User: The target is YcgL domain-containing protein BOV88_04830, from Gammaproteobacteria.

Target sequence: MHCWIYKSSRKQEMYLYLADQDGYDDLPEPLRQGFGKPSLVMNLELGSDRKLARVDAGQVLEALRVQGYFLQMPPDLEPDMDYGDRP

Starting antibody Fv, numbered sequentially along each chain: VH: QVQLVQSGAEVKKPGASVKVSCKASGYTSTFYAIHWVRQAPGQGLEWMGRIYLAEGVTKYAPRLQDRVTMTRDTSTSTVYMELSSLRSEDTAVYYCARWRPNLQDYWGQGTTVTVSS VL: DVVMTQSPLSLPVTLGQPASISCKSSQSVLSPDGFTDLNWFQQRPGQSPRRLIYWISYRDSGVPDRFSGSGSGTDFTLKISRVEAEDVGVYYCMQTVLTPPTFGQGTRLEIK

In silico complex, binder last:
Amino acid sequence: MHCWIYKSSRKQEMYLYLADQDGYDDLPEPLRQGFGKPSLVMNLELGSDRKLARVDAGQVLEALRVQGYFLQMPPDLEPDMDYGDRP
Amino acid sequence: QVQLVQSGAEVKKPGASVKVSCKASGYTSTFYAIHWVRQAPGQGLEWMGRIYLAEGVTKYAPRLQDRVTMTRDTSTSTVYMELSSLRSEDTAVYYCARWRPNLQDYWGQGTTVTVSS
Amino acid sequence: DVVMTQSPLSLPVTLGQPASISCKSSQSVLSPDGFTDLNWFQQRPGQSPRRLIYWISYRDSGVPDRFSGSGSGTDFTLKISRVEAEDVGVYYCMQTVLTPPTFGQGTRLEIK
């Protein structure tokens, strides 16, 4: 699967994988507000055996197929991101 | 207008197979995955699997994986669900659907499959 | 598989009164991306299902604001602030965080 990888303007080490290069505006508003302006880092052909730095390629592929994106969270010493508590 | 249109009702005997089609029309390039969900009479919803139309990559519910096959034809924007070795408990309405966060969900009209001896 | 348990299974409601439906998961359904893909579907008599809510609390376009979702961890709730005649049907919660996606057994809402 071909995908596009963006970095966040708001949070260091937060990355967004998109299945569609033009798909950012289709994402939910809370995600877009938290991510900020996307800056393209690279594009690549992603397979299940691909070694990624901090994420499983199979997990990324499934998210891209089902929902069109995968949000890679920063290395988090405090797991207090908005798990289901959002308004 | 996006639509998912399914093939017509089927009556099958135990041990047979059934193949249900789901044609996507309208903005088909916006689909990421097509899911199959069934509903036995008077019962709830059961997820059967999904297929990614662009690549044909599938994932099946573990309970059904030995009997279900999903395929696609990109030239007609159609997906197929085939269920083999039919049993009476496979009598259900079979739906195809697309859902993802924020974007409108779409469901086929449902296909009734009756398995009777 | 993650078991989604709804209560009540049958919910007779007086027209104009509130309704509340519980959904409990057998394990945490938190996504690695920090969102919980917990959905609520409505199935009116004789119709295909329709999603009302995604990510616990976000209403889909065209869903009346009398529908609201809440919850965290393993406990989730759908509320209807004022039940209308058109709300008759079966309501399902569904998680898509863990494979396979699983539905609750459904709650049948009826006007008494």
């Amino acid at each position: 699967m071909h995908c596009w990888i963006y970095k966040s303007s708001r949070k260091q080490e937060m990355y967004l994988y998109l299945a569609d290069q033009d798909g950012y505006d289709d994402l939910p508003e809370p995600l877009r507000q938290g991510f900020g302006k996307p800056s393209l880092v690279m594009n690549l052909e992603l397979g299940s055996d691909r070694k990624l730095a901090r994420v499983d390629a199979g997990q990324v592929l499934e998210a891209l197929r089902v929902q069109g994106y995968f949000l890679q969270m920063p290395p988090d010493l405090e797991p207090d991101m908005d798990y289901g508590d959002r308004p | 207008q996006v639509q998912l249109v399914q093939s017509g009702a089927e009556v099958k005997k135990p041990g047979a197979s059934v193949k249900v089609s789901c044609k996507a029309s309208g903005y088909t390039s916006t689909f990421y995955a097509i899911h199959w969900v069934r509903q036995a009479p008077g019962q709830g919803l059961e997820w059967m699997g999904r297929i990614y139309l662009a690549e044909g990559v599938t994932k099946y519910a573990p309970r059904l994986q030995d009997r279900v096959t999903m395929t696609r034809d990109t030239s007609t924007s159609t997906v197929y669900m085939e269920l083999s070795s039919l049993r009476s408990e496979d009598t259900a309405v079979y739906y195809c659907a697309r859902w993802r966060p924020n974007l409108q969900d779409y469901w086929g009209q449902g296909t009734t499959v009756t398995v009777s001896s | 598989d993650v078991v989604m348990t709804q209560s009540p299974l049958s919910l007779p409601v007086t027209l104009g009164q509130p309704a509340s439906i519980s959904c409990k998961s057998s394990q945490s359904v938190l996504s690695p991306d920090g969102f919980t893909d917990l959905n609520w579907f409505q199935q009116r008599p004789g119709q295909s299902p329709r999603r009302l809510i995604y990510w616990i609390s976000y209403r889909d376009s065209g869903v009346p604001d009398r529908f609201s979702g809440s919850g965290s961890g393993t406990d989730f709730t759908l509320k209807i602030s004022r039940v209308e005649a058109e709300d008759v049907g079966v309501y399902y919660c569904m998680q898509t965080v863990l494979t396979p996606p699983t539905f609750g057994q459904g709650t049948r809402l009826e006007i008494k």

Model: All structures and effects discussed here come from computation, not from experiment.

User: What happens with VH Y52->W, VH N102->L and VL P32->T?

Model: VH Y52 rests against target M1 and R65, while VL P32 grazes target M73. VH N102 hydrogen-bonds to the target's D26 backbone and contacts its L27 and P28. The variant is predicted to weaken binding greatly, and no reliable pose emerges. Leucine's side chain cannot hydrogen-bond, but any of the three replacements could be responsible.

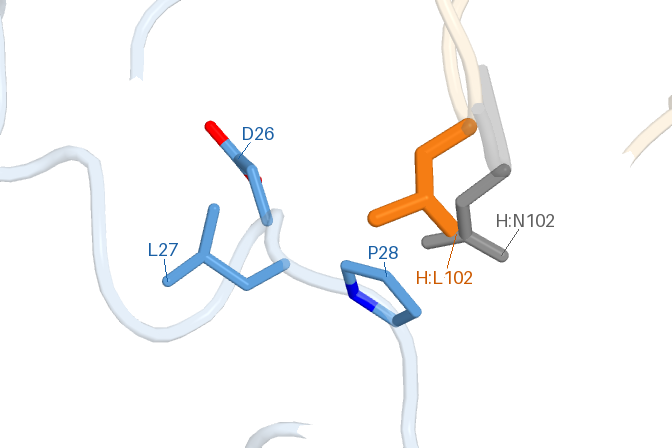
VH N102->L beside target D26, L27 and P28, with the old side chain gray, the new one orange and target residues blue. The close-ups each come from a single predicted structure, whose polar contacts are dashed; the text counts only contacts that most of the models share.

User: What about VH P101->F alone?

Model: The proline lightly brushes target D26, P28 and Q67. Replacing it is predicted to destabilize the complex severely. The new contacts are uncertain, though this version of CDR-H3 may depend on proline's rigidity.

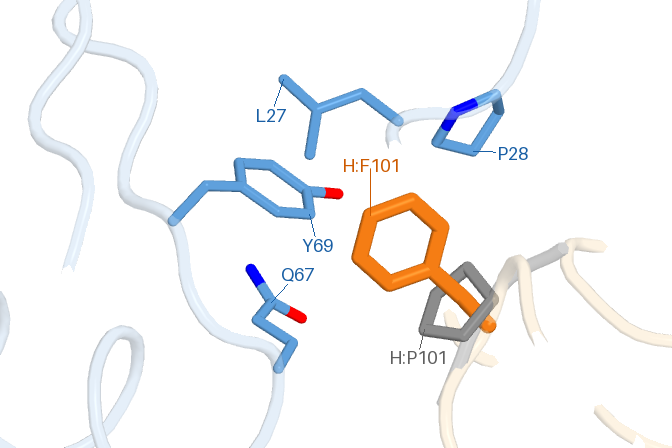
VH P101->F laid onto the earlier pose, with target L27, P28, Q67 and Y69.

User: And VH R100->S with VL T36->V?

Model: VH R100 lies against target Q67 and hydrogen-bonds to its backbone, whereas VL T36 has no consistent contact. Much weaker binding is predicted, without a dependable pose. Serine may lack the reach or charge needed here, although its effect is not isolated.

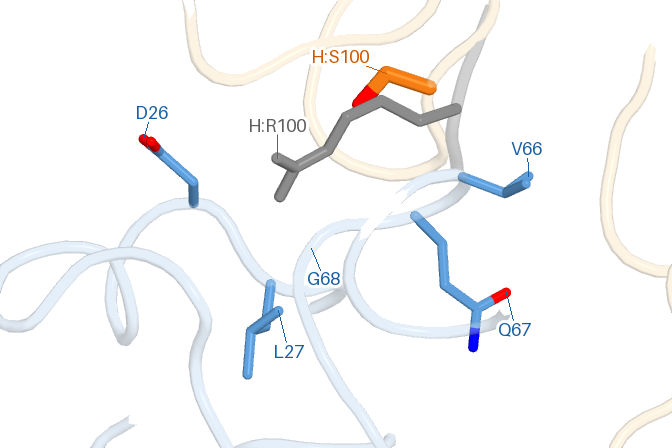
VH R100->S laid onto the earlier pose, near target D26, V66 and Q67.

User: How do VH H35->F and VH R50->E fare?

Model: VH H35 skims target V66, and VH R50 forms a salt bridge with target E62. The pair is predicted to destabilize the complex sharply. No pose is trustworthy, but glutamate plausibly turns attraction to target E62 into repulsion. The starting design remains the current lead.

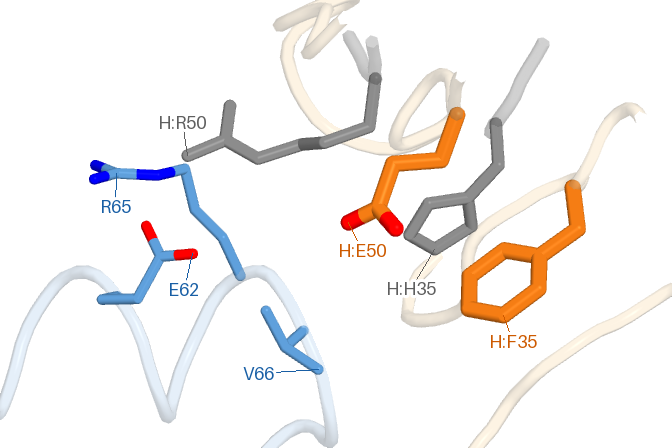
VH R50->E and VH H35->F with target E62, R65 and V66.

User: What do VH A33->N and VL D37->K do?

Model: VH A33 shares a backbone-to-backbone hydrogen bond with target R65, and VL D37 has no regular partner on the target. This variant is predicted to strengthen binding and becomes the current lead.

In a shifted pose, VH N33 bonds to the target's R65 backbone, and VL K37 to target Q67 and Y69. New hydrogen bonds also join VH N102 to the target's L27 backbone and VL D33 to target Y69, while VH R100 loses its bond to target Q67. The richer polar network probably helps, though neither replacement can take sole credit.

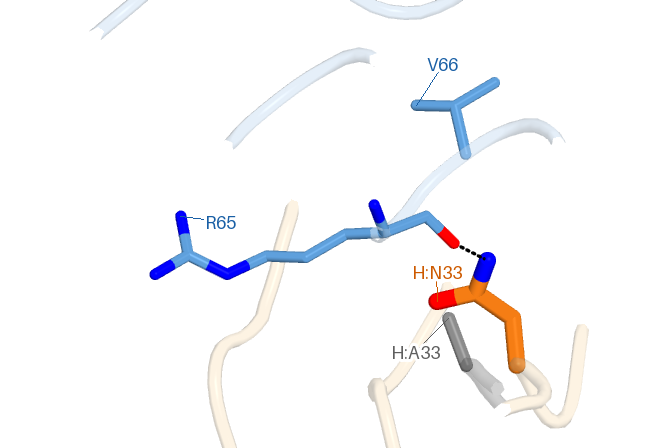
VH A33->N with target R65 and V66.

User: On that lead, what about VH Y52->H, VL D33->F and VL Y58->G?

Model: VH Y52 contacts target M1 and R65, VL D33 bonds to target Y69 and touches target L71, and VL Y58 covers target P30. Together the replacements are predicted to weaken binding drastically, leaving no credible pose. Losing both a hydrogen-bond acceptor and an aromatic ring against proline could explain it.

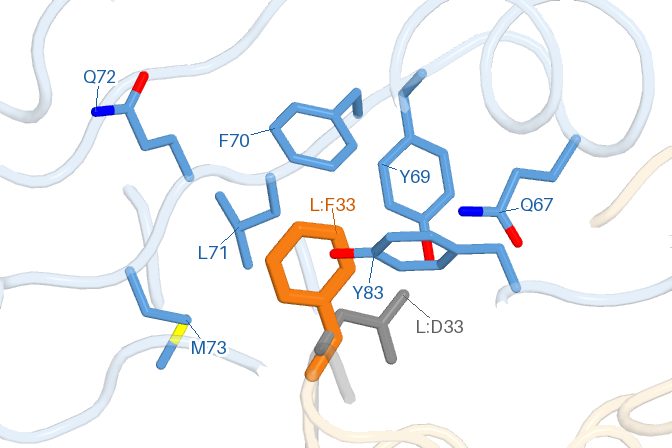
VL D33->F laid onto the earlier pose, near target Y69, L71 and M73.

User: And VH V57->E, VL P32->M and VL P101->K?

Model: VH V57 leans on target R65, VL P32 grazes target M73, and VL P101 makes no lasting contact. The combination is predicted to destabilize the complex. VH E57 still meets target R65 but sits near target E62, suggesting charge repulsion. VL M32 only skims the target, and VL K101 finds no partner. Hydrogen bonds from VH N102 to target D26 and from VL K37 to target Y69 disappear, although VH N33 gains one to the target's V66 backbone.

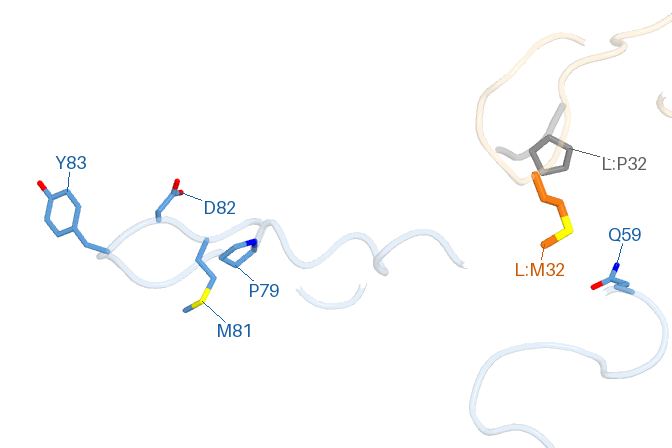
VL P32->M with target Q59, M81 and Y83.

User: What comes of VH P101->F, VH N102->G and VL G34->E?

Model: VH P101 now rests on target P28, VH N102 bonds to the backbone of target D26 and L27, and VL G34 has no stable contact. The variant is predicted to stabilize the complex, so all three replacements carry forward. The pose shifts, with VL E34 against target M73 and VH F101 and G102 just brushing target D26 to P28. Glycine's flexibility may accommodate the previously unfavorable phenylalanine, but the lead has also changed since then.

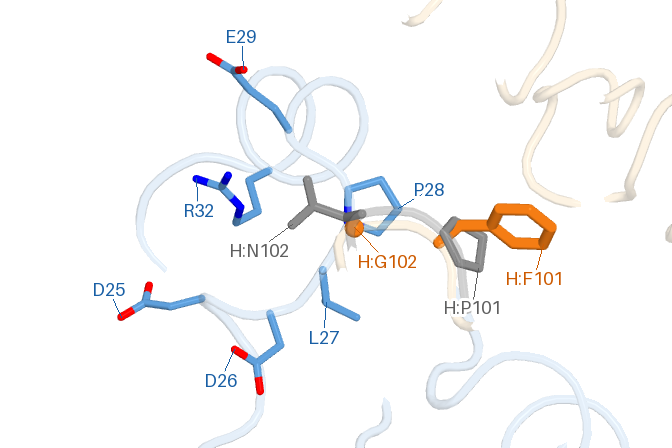
VH N102->G and VH P101->F beside target D26, L27 and P28.

User: How about VH Q104->I?

Model: The glutamine has no persistent target contact. Its replacement is predicted to strengthen binding, giving a new current lead. Isoleucine makes no steady contact either, so it probably acts through loop shape. VH W99 gains a hydrogen bond to the target's V66 backbone, and VH R100 gains a salt bridge to target D20 and packing against target D26. Meanwhile, VH L103 leaves target D26, and VL K37 loses its bond to target Q67.

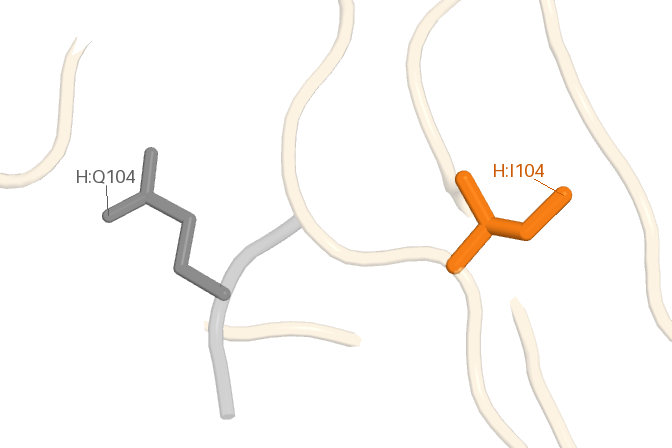
VH Q104->I with the old binder laid onto the new pose and no target residue close enough to draw.

User: What about VH F101->L with VL Y54->R?

Model: VH F101 now contacts target G23, D26, L27, P28, G68 and Y69, with a backbone bond to target Q67. The framework residue VL Y54 lies across target P28 and P30. A large destabilization of the complex is predicted. VH L101 keeps most contacts, whereas VL R54 only grazes target P28 and E29. Lost aromatic packing on the prolines seems the likelier cause.

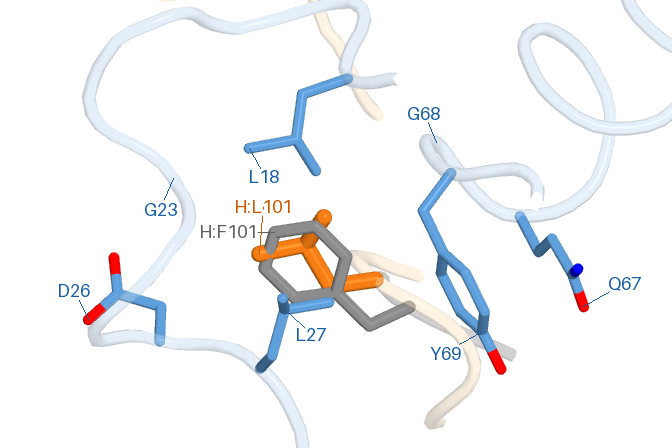
VH F101->L among target G23, D26, L27, Q67 and Y69.

User: And VH Y52->W with VL Y54->F?

Model: VH Y52 touches target R65, and VL Y54 covers those same prolines. Predicted binding is essentially unchanged, so the current lead stays. VL F54 keeps both contacts, suggesting that the ring matters more than the hydroxyl. VH W52 adds target M1 and A19, perhaps offset by losses such as the bond from VH W99 to target V66.

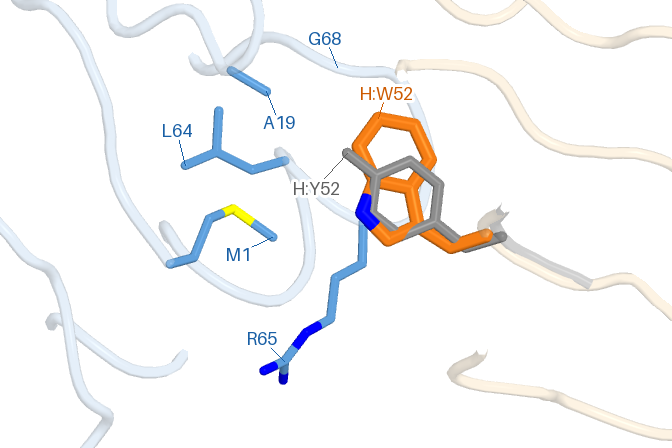
VH Y52->W with target M1, A19 and R65.

User: What do VH A54->P, VL S31->A and VL I56->T do?

Model: None of the original residues steadily engages the target. The complex is predicted to be about as stable as before, and the variant is not kept. The new residues also stay off the interface, which probably explains this.

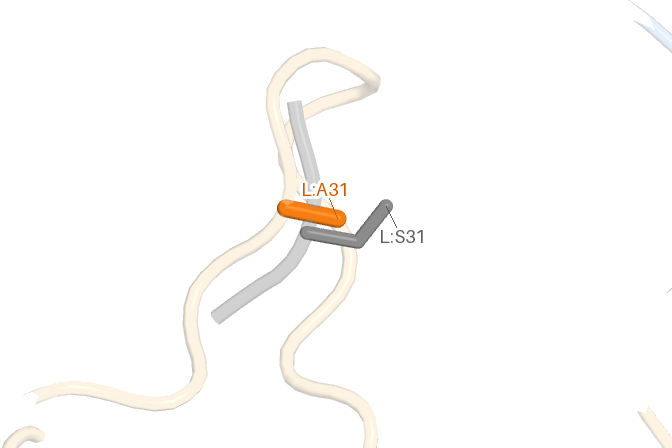
VL S31->A, with no target residue near enough to draw.

User: And VL S31->A by itself?

Model: The serine has no regular target partner. Alanine is predicted to leave binding about the same, and the current lead stands. It makes no contact either, so the hydroxyl appears dispensable.

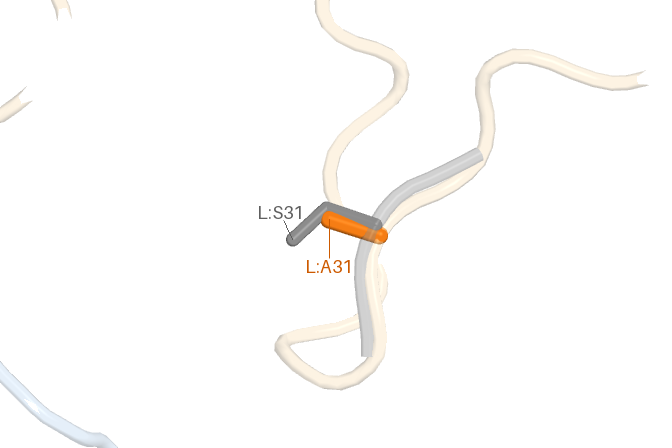
VL S31->A alone, with no target residue in drawing range.

User: How do VH F31->N and VL D33->N fare?

Model: VH F31 sits against target A19 and D20, while VL D33 bonds to target Y69 and touches target L71. The pair is predicted to weaken binding. VH N31 adds hydrogen bonds to target D20 and the target's A19 backbone, but VL N33 merely brushes target Y83. VL K37 also loses its bond to target Y69, and VL E34 leaves target M73. These VL losses may outweigh the VH gains.

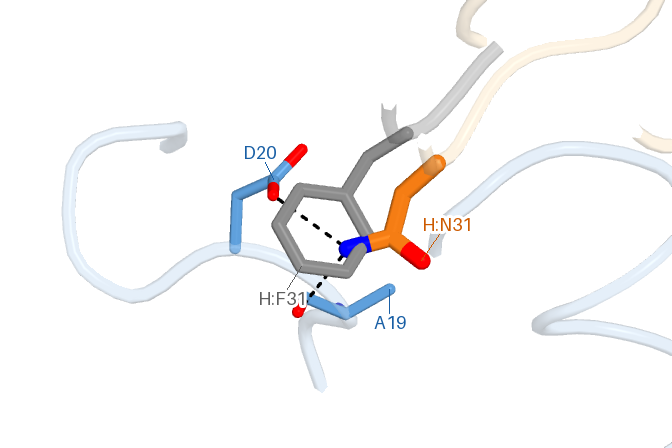
VH F31->N with target A19 and D20.

User: What about VH W99->A, VH R100->K and VH F101->T?

Model: VH W99 bonds to the target's V66 backbone, VH R100 forms salt bridges with target D20 and D26, and VH F101 spans the patch around target L27 and G68. The variant is predicted to stabilize the complex and becomes the current lead. VH A99 has no steady contact, VH K100 keeps the bridge to target D26, and VH T101 rests on target L27 and P28. These reduced contacts do not explain the gain.

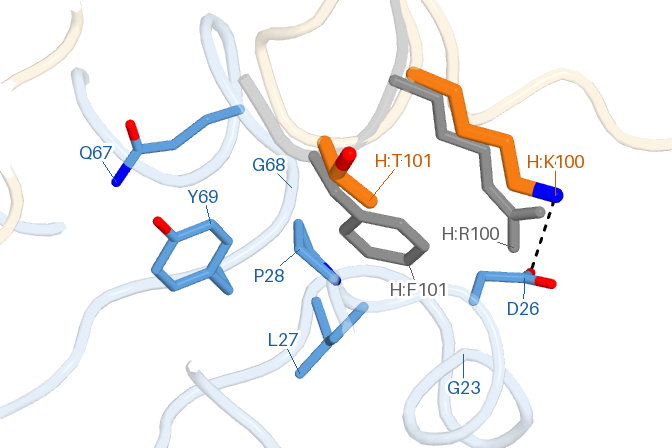
VH F101->T and VH R100->K near target D26, L27, P28 and Q67.

User: Which design is best overall, and what does this target want?

Model: The best is that last lead, predicted to bind far more strongly than the start. It carries VH A33->N, W99->A, R100->K, P101->T, N102->G and Q104->I, plus VL G34->E and D37->K.

Its sequence: VH: QVQLVQSGAEVKKPGASVKVSCKASGYTSTFYNIHWVRQAPGQGLEWMGRIYLAEGVTKYAPRLQDRVTMTRDTSTSTVYMELSSLRSEDTAVYYCARAKTGLIDYWGQGTTVTVSS VL: DVVMTQSPLSLPVTLGQPASISCKSSQSVLSPDEFTKLNWFQQRPGQSPRRLIYWISYRDSGVPDRFSGSGSGTDFTLKISRVEAEDVGVYYCMQTVLTPPTFGQGTRLEIK

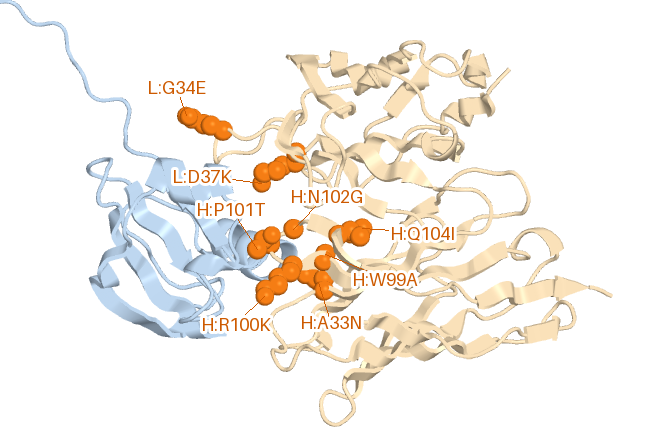
The final complex, with the target pale blue, the binder pale orange and side chains that differ from the start as orange spheres.

The predictions favor aromatic rings at VL 35, 54, 55 and 58 over the nonpolar patch of target P28, P30 and L31. They also favor complementary charges: VH R50 with target E62, VH K100 with target D26, and VH E55 with target R65, which VH Y52 and V57 flank. Polar side chains supply hydrogen bonds, from VH N33 to the backbone of target R65 and V66, from VL K37 to target Q67 and Y69, and from VL D33 to target Y69. Small residues can suffice at VH 99, 101 and 102.

The predictions disfavor acidic residues near target E62, removing rings from the target's prolines, and disrupting the bonds to target Y69, though each warning rests on variants with several replacements.